# Shaping a nanobody against a Clostridium phage head-tail adapter

A protein surface that mixes many charged side chains with a few nonpolar ones poses a problem of balance: a binder has to bury enough of it to hold on, while compensating the charges it takes out of water. The target here, a phage head-tail adapter protein from Clostridium, presents such a surface, and the binder is a 125-residue nanobody.

Target sequence: MLSLQKVKTLLQLENEESLNSYIETMIPIIEDFVRDYINLPKDEEIPTGLEMTMCKMIEFNLNDAGTKRRKIKDVDIEFNTDYPSNIYKSLNKYIRLRML

Starting nanobody: EVQLVESGGGLVQAGGSLRLFCAASGFTENADIMAWLRQAPGKRREWVAYILSNGYALYADSVRDRFTISRDNAKNTVSLQMNSLKPEDTAIYFCAAISESPGSGPSRIIVSAHWGQGTQVTVSS

In silico complex, binder last:
């Protein structure tokens, strides 16, 4: 499971305290997006092999979303889901097929 | 207008339990993600628990196995059961709701987050 500290460690952002609110907000959003994309059963955790991929998704959206619309109390962020093809290639390895 | 109202805070001794409750109103649909955050004196706000659109719950490492988040979509409410409380759990606890909507293009999504005013939890040693 991703945490603020794990994301900052993997992206080498330990000294970027101004990014903490963005990262904390994006973690559950990216978790929900990835779970839906790979059709993960709700009682299963996201595979640890995708943790770096999710960090890269958070990093990708930093430039599109994080610089223009942050507020302390309420947040509106518009972000781009057109991630680079290598992100989707990694996600595709974990897609669960539904036969029912 | 979206409003979130927290309740259930108070003073409790270490090792005790509290249940926090949050009522959300003003949503046209249920929030996609609901959460609890906290802010201790002199520290930045941090997430405590999230409950995702499919009902999957995520917890900060510091509260895993002690706290349980749950939601009632019919009432648009979320609760946080806090067990085995420690003095370091002392904070203002905020309820949050996160909604998604279509953005300015086919690959763009707007995420809107709303927070309540918070409820104080104090754990004495």
């Amino acid at each position: 499971m991703l945490s603020l500290q794990k994301v900052k460690t993997l992206l080498q952002l330990e000294n970027e305290e101004s990014l903490n609110s963005y990262i904390e907000t994006m973690i559950p959003i990216i978790e929900d997006f990835v779970r839906d994309y790979i059709n993960l059963p709700k009682d299963e955790e996201i595979p640890t092999g995708l943790e770096m991929t999710m960090c890269k998704m958070i990093e990708f959206n930093l430039n599109d979303a994080g610089t223009k619309r942050r507020k302390i109390k309420d947040v509106d962020i518009e972000f781009n889901t057109d991630y680079p093809s290598n992100i989707y290639k990694s996600l595709n390895k974990y897609i669960r097929l539904r036969m029912l | 207008e979206v409003q979130l109202v927290e309740s259930g805070g108070g003073l409790v001794q270490a090792g005790g339990s509290l249940r926090l409750f949050c009522a959300a109103s003003g949503f046209t649909e249920n929030a996609d993600i609901m959460a609890w955050l906290r802010q201790a004196p002199g520290k930045r706000r941090e997430w405590v628990a999230y409950i995702l659109s499919n009902g999957y719950a995520l917890y900060a490492d510091s509260v895993r196995d002690r706290f349980t988040i749950s939601r009632d979509n019919a009432k648009n409410t979320v609760s946080l059961q806090m067990n085995s409380l420690k003095p370091e759990d002392t904070a203002i606890y905020f309820c949050a709701a996160i909604s998604e909507s279509p953005g300015s293009g086919p690959s763009r999504i707007i995420v809107s987050a709303h927070w309540g005013q918070g409820t104080q939890v104090t754990v004495s040693s």

Every structure and outcome below reflects how a prediction model sees the interface, and none comes from an experiment. Residues are numbered sequentially along each chain, with no antibody numbering scheme. Each round changes the parent, meaning the best design so far. The first parent is the starting nanobody, which the model cannot place on the target with confidence.

## CDR3 and its neighbouring loops

Round 1 combines S53R in CDR2 with S107T/I109Y in CDR3, and the variant is predicted to bind worse. The changes add a positive charge, a branched side chain and an aromatic ring. Neither design docks reliably, so no contact explains the result.

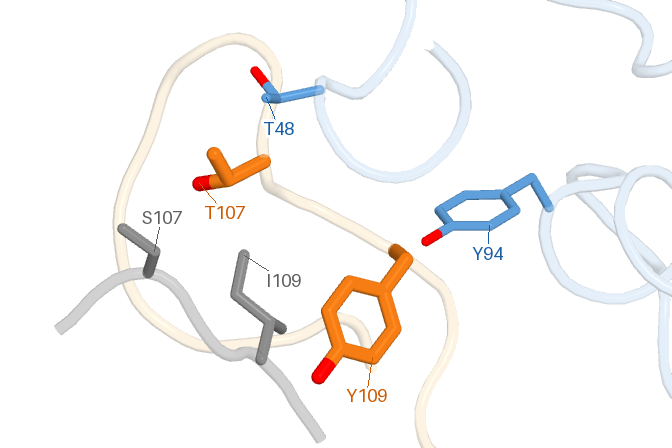
I109Y and S107T near target T48 and Y94, with the parent laid onto the variant's pose, old side chains in gray, new ones in orange and target residues in blue. In every panel, a dashed line is a polar contact in that particular model; the text counts only contacts that most of the models share.

Round 2 makes E100L alone, and the modelled interaction gets weaker. Trading this CDR3 carboxylate for a nonpolar side chain does not by itself settle the nanobody on a site.

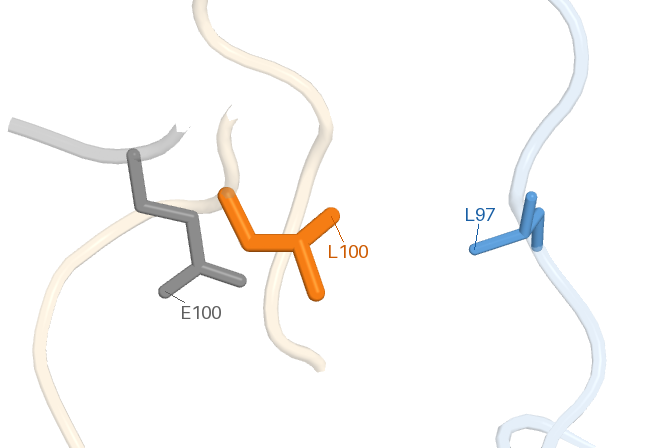
E100L near target L97, with the parent laid onto the variant's pose.

In round 3, I33L/S104Y/R108F is less likely to bind, by the model. CDR1 gets a reshaped aliphatic side chain, while CDR3 gains two rings and loses a charge. The placement is still too uncertain to suggest a cause.

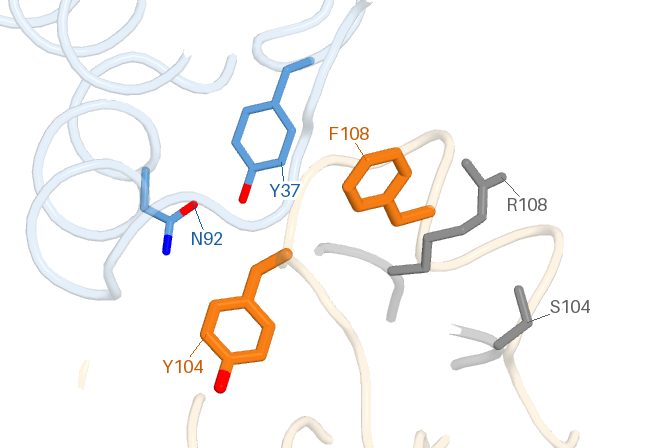
S104Y and R108F near target Y37 and N92, with the parent superposed on the variant.

Round 4 tries S53H/I109L/S112D, which is predicted to be damaging. With an imidazole in CDR2 and an extra acid in CDR3, there is again no dependable interface to interpret. The starting nanobody remains the parent.

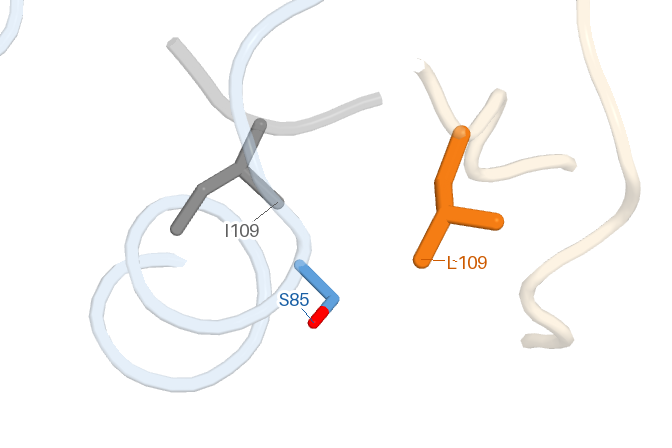
I109L near target S85, with the parent superposed on the variant.

Round 5 brings together E100L/I109Y/I110R, and the design is predicted to bind better. A defined pose now appears. Binder L100 rests against I29 on a target helix, a nonpolar spot that plausibly suits leucine better than glutamate. Binder Y109 lies against target F79 and T81 and forms a backbone hydrogen bond with F79, as paired strands do. Binder R110 only grazes target I77 and E78.

E100L and I109Y have each appeared in a losing variant, and I110R is never tested alone, so the credit belongs to the combination. All three are carried forward.

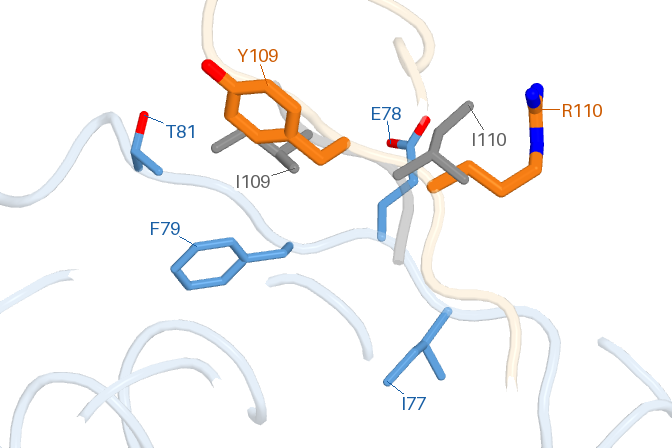
I109Y and I110R with target I77, E78, F79 and T81.

## The target's strand and the helix beside it

With S53A/L100M/Y109K in round 6, the modelled interaction weakens. Alanine lacks the hydroxyl through which binder S53 hydrogen-bonds to target D32. Binder M100 still meets target I29, and K109 keeps the backbone bond and both neighbours of the tyrosine. Framework W47 shifts from target E24 to M1 and L2. The lost hydrogen bond or the lost ring could be responsible, and the parent stays.

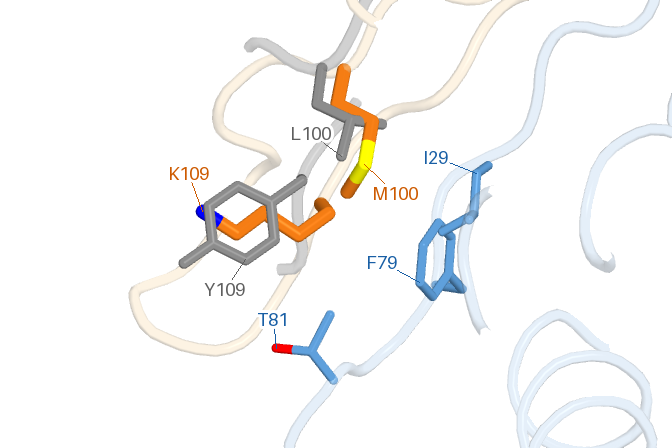
Y109K and L100M with target I29, F79 and T81.

Round 7, R108W/Y109F/V111I, is predicted to bind far more weakly. In the parent, R108 forms salt bridges with target D64 and E78, despite lying near the like charge of K68. Binder V111 nestles among target I29, I77 and F79 and pairs its backbone with I77. The variant has no reliable pose and is dropped. Losing the salt bridges is a plausible cause, though the missing hydroxyl at 109 and added bulk at 111 may also matter.

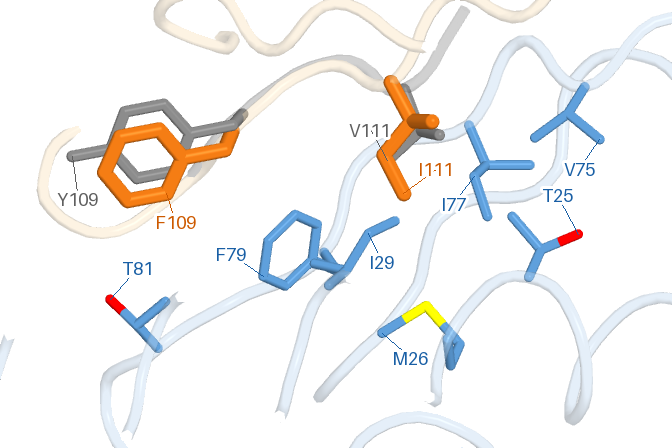
V111I and Y109F among target T25, I29, I77, F79 and T81.

## Around the acidic side chains

Round 8 introduces D32N/G103L/G105N, a set predicted to be advantageous. Where binder G103 only brushes target E78, leucine lies against it, although binder S104 gives up its hydrogen bonds to that glutamate. Neither new asparagine holds a lasting contact. The added packing may help, as may removing a CDR1 negative charge when the target site is acidic, but the effects cannot be separated. This design becomes the parent.

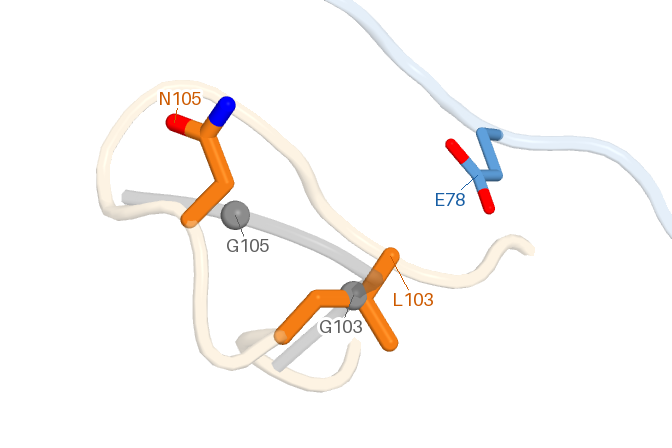
G103L and G105N with target E78.

N54R, in round 9, is predicted to be tolerated, with no clear gain or loss. Binder N54 skims target K42, and arginine extends to D36 and N39 as well without engaging any of them firmly. A positive charge seems to earn little without a well-placed partner, and the change is not kept.

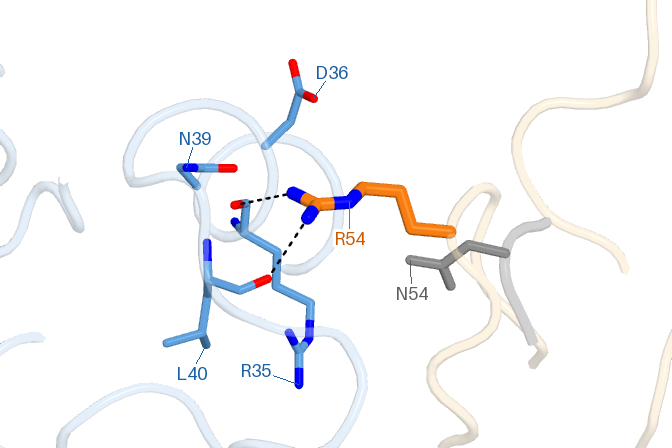
N54R near target R35, D36, N39 and L40.

Round 10 tests R108H, and the nanobody is predicted to bind more weakly. The salt bridges to target D64 and E78 give way to hydrogen bonds with E78 and N80, while binder S107 gains one to target D82. Histidine is shorter than arginine and mostly neutral, so this single change suggests that the new bonds cannot replace a charge reaching both acids. R108 stays.

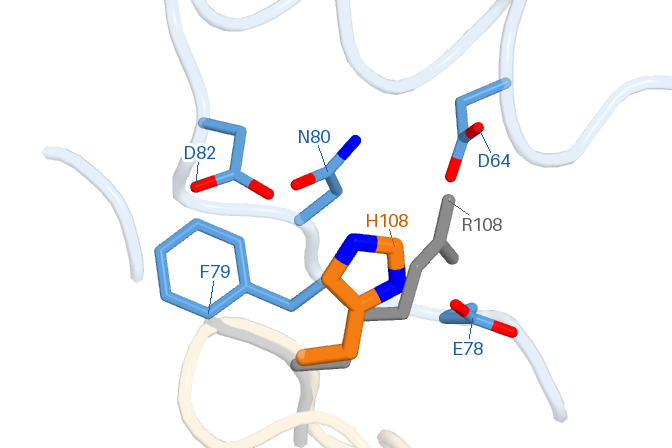
R108H with target D64, E78, N80 and D82.

In round 11, L100K/S101R/L103G makes the modelled interaction much weaker. Binder K100 forms a salt bridge with target D32 but abandons the leucine's contacts with I29 and F79, and binder R101 finds no steady partner. Returning to G103 loosens the packing against target E78, while binder S104 recovers its hydrogen bonds and R108 leans on E78. The polar gains appear to be poor compensation for the two leucines, and the set is discarded.

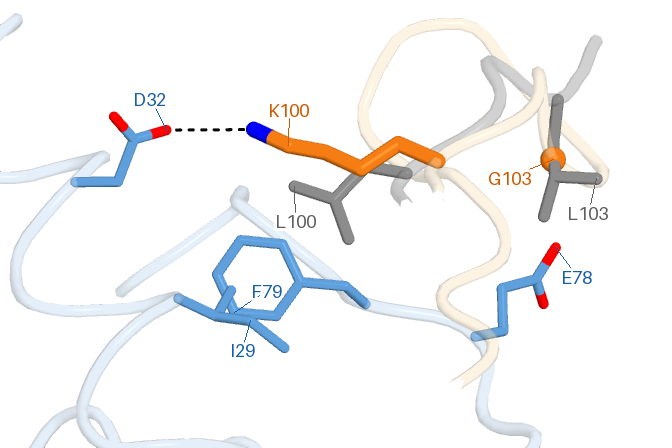
L100K and L103G with target I29, D32, E78 and F79.

## The C-terminal stretch of CDR3

Round 12 makes A113L, which is predicted to bind more tightly. Both alanine and leucine make only glancing contact with target T25, so the contacts do not explain the gain. The larger side chain might support the loop's conformation, but that is conjecture. L113 joins the parent.

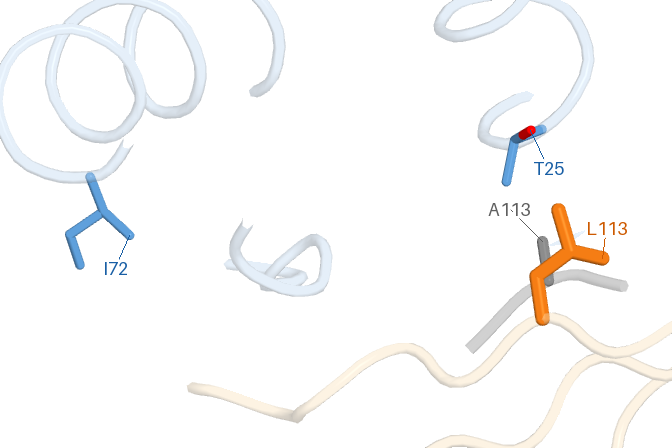
A113L near target T25 and I72.

The round 13 variant, Y109H/R110M/V111M, is far less likely to bind, by the model. The backbone bonds to target F79 and I77 survive, but histidine loses the tyrosine's packing against F79 and T81. Binder M111 keeps target I29 and I77 while exchanging E78 and F79 for T25. Binder M110 settles against target D76, and L100 comes away from target I29. Backbone pairing apparently needs well-fitted side chains around it, and the parent is retained.

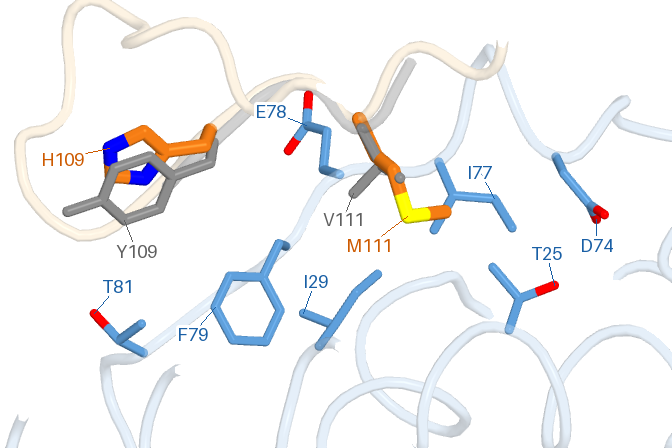
V111M and Y109H with target T25, I29, I77, F79 and T81.

## CDR2 and the helical face

Round 14 applies L52H/N105Y/Y109N, predicted to be severely damaging. In the parent, L52 lies against target D32, Y109 covers target F79 and T81, and N105 has no stable partner. The variant can no longer be placed with confidence and is set aside. Making two packing residues more polar is a likely cause, although no single change can be blamed.

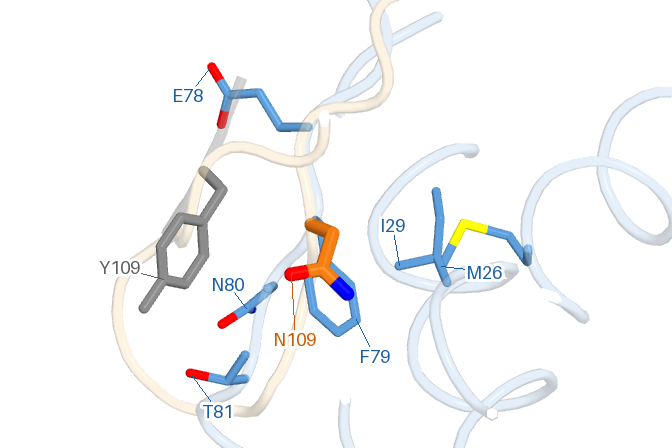
Y109N near target I29, F79 and T81, with the variant laid onto the parent's pose.

Round 15 pairs L58A with L103R, and predicted binding is about unchanged. Binder A58 keeps the leucine's contact with target M1 but releases E31, which now takes a hydrogen bond from binder Y50 and packs against Y56. Framework W47 gains target P28. Binder R103 still lies against target E78 and adds a salt bridge to it. These extra contacts bring no net benefit, so the parent stands.

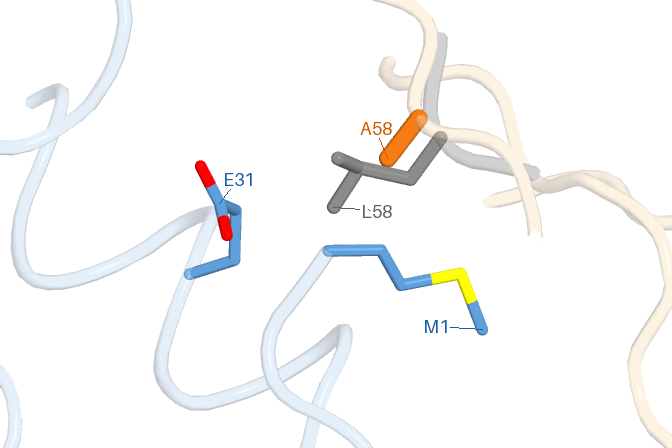
L58A with target M1 and E31.

In round 16, N30T/L58A strengthens the modelled interaction. The same new contacts appear for binder W47, Y50 and Y56, suggesting that a smaller residue at 58 makes room for its aromatic neighbours. Binder position 30, in CDR1, has no persistent target contact before or after. Since L58A is never tried alone, T30 may help indirectly, or R103 may have offset a benefit in the previous round. Both changes are kept.

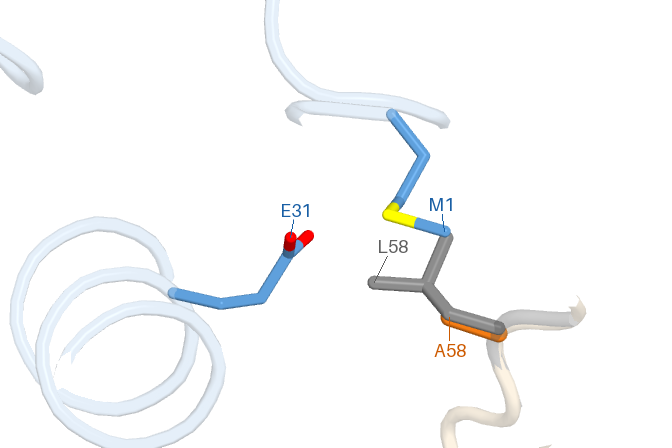
L58A beside target M1 and E31.

## The whole interface

The round 16 design is the best overall and is predicted to bind far better than the start, with a confidently modelled interface. It carries N30T/D32N/L58A/E100L/G103L/G105N/I109Y/I110R/A113L.

Final nanobody: EVQLVESGGGLVQAGGSLRLFCAASGFTETANIMAWLRQAPGKRREWVAYILSNGYAAYADSVRDRFTISRDNAKNTVSLQMNSLKPEDTAIYFCAAISLSPLSNPSRYRVSLHWGQGTQVTVSS

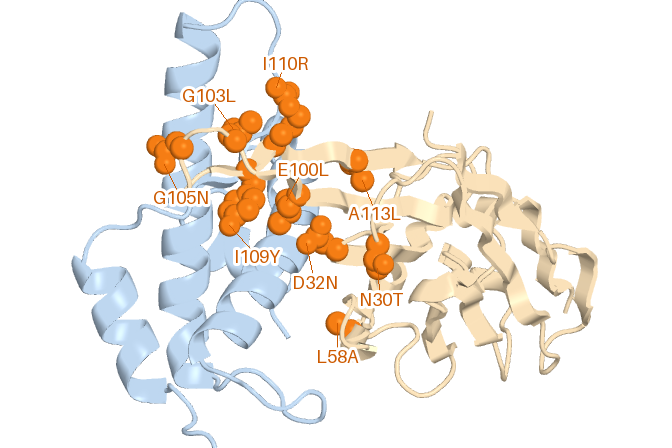
The final complex, with the target in pale blue, the binder in pale orange and side chains that differ from the start as orange spheres.

The predictions favor a CDR3 that runs along the target's strand, with the backbones of binder S107, Y109 and V111 bonded to target T81, F79 and I77. Around that pairing they favor tyrosine at 109, compact valine at 111, and aliphatic binder residues I33, I98 and L100 gathered on target I29. Leucine is also preferred at binder 113, for reasons the contacts leave open.

Positive charge is favored where it has specific partners, most clearly binder R108 between target D64 and E78. Binder R110 also pairs with target D76 in the final model, while either leucine or arginine at 103 can lie against target E78. On the helical face, the preferred arrangement has binder L52 on target D32 and a small residue at 58, with binder W47, Y50 and Y56 covering target P28 and E31.

The predictions argue against replacing R108 and, with less certainty because the changes come in groups, against putting lysine, histidine or asparagine in place of the packing residues at 52, 100 and 109. Added salt bridges and hydrogen bonds do not reliably improve modelled binding, especially when nonpolar packing is given up to make them.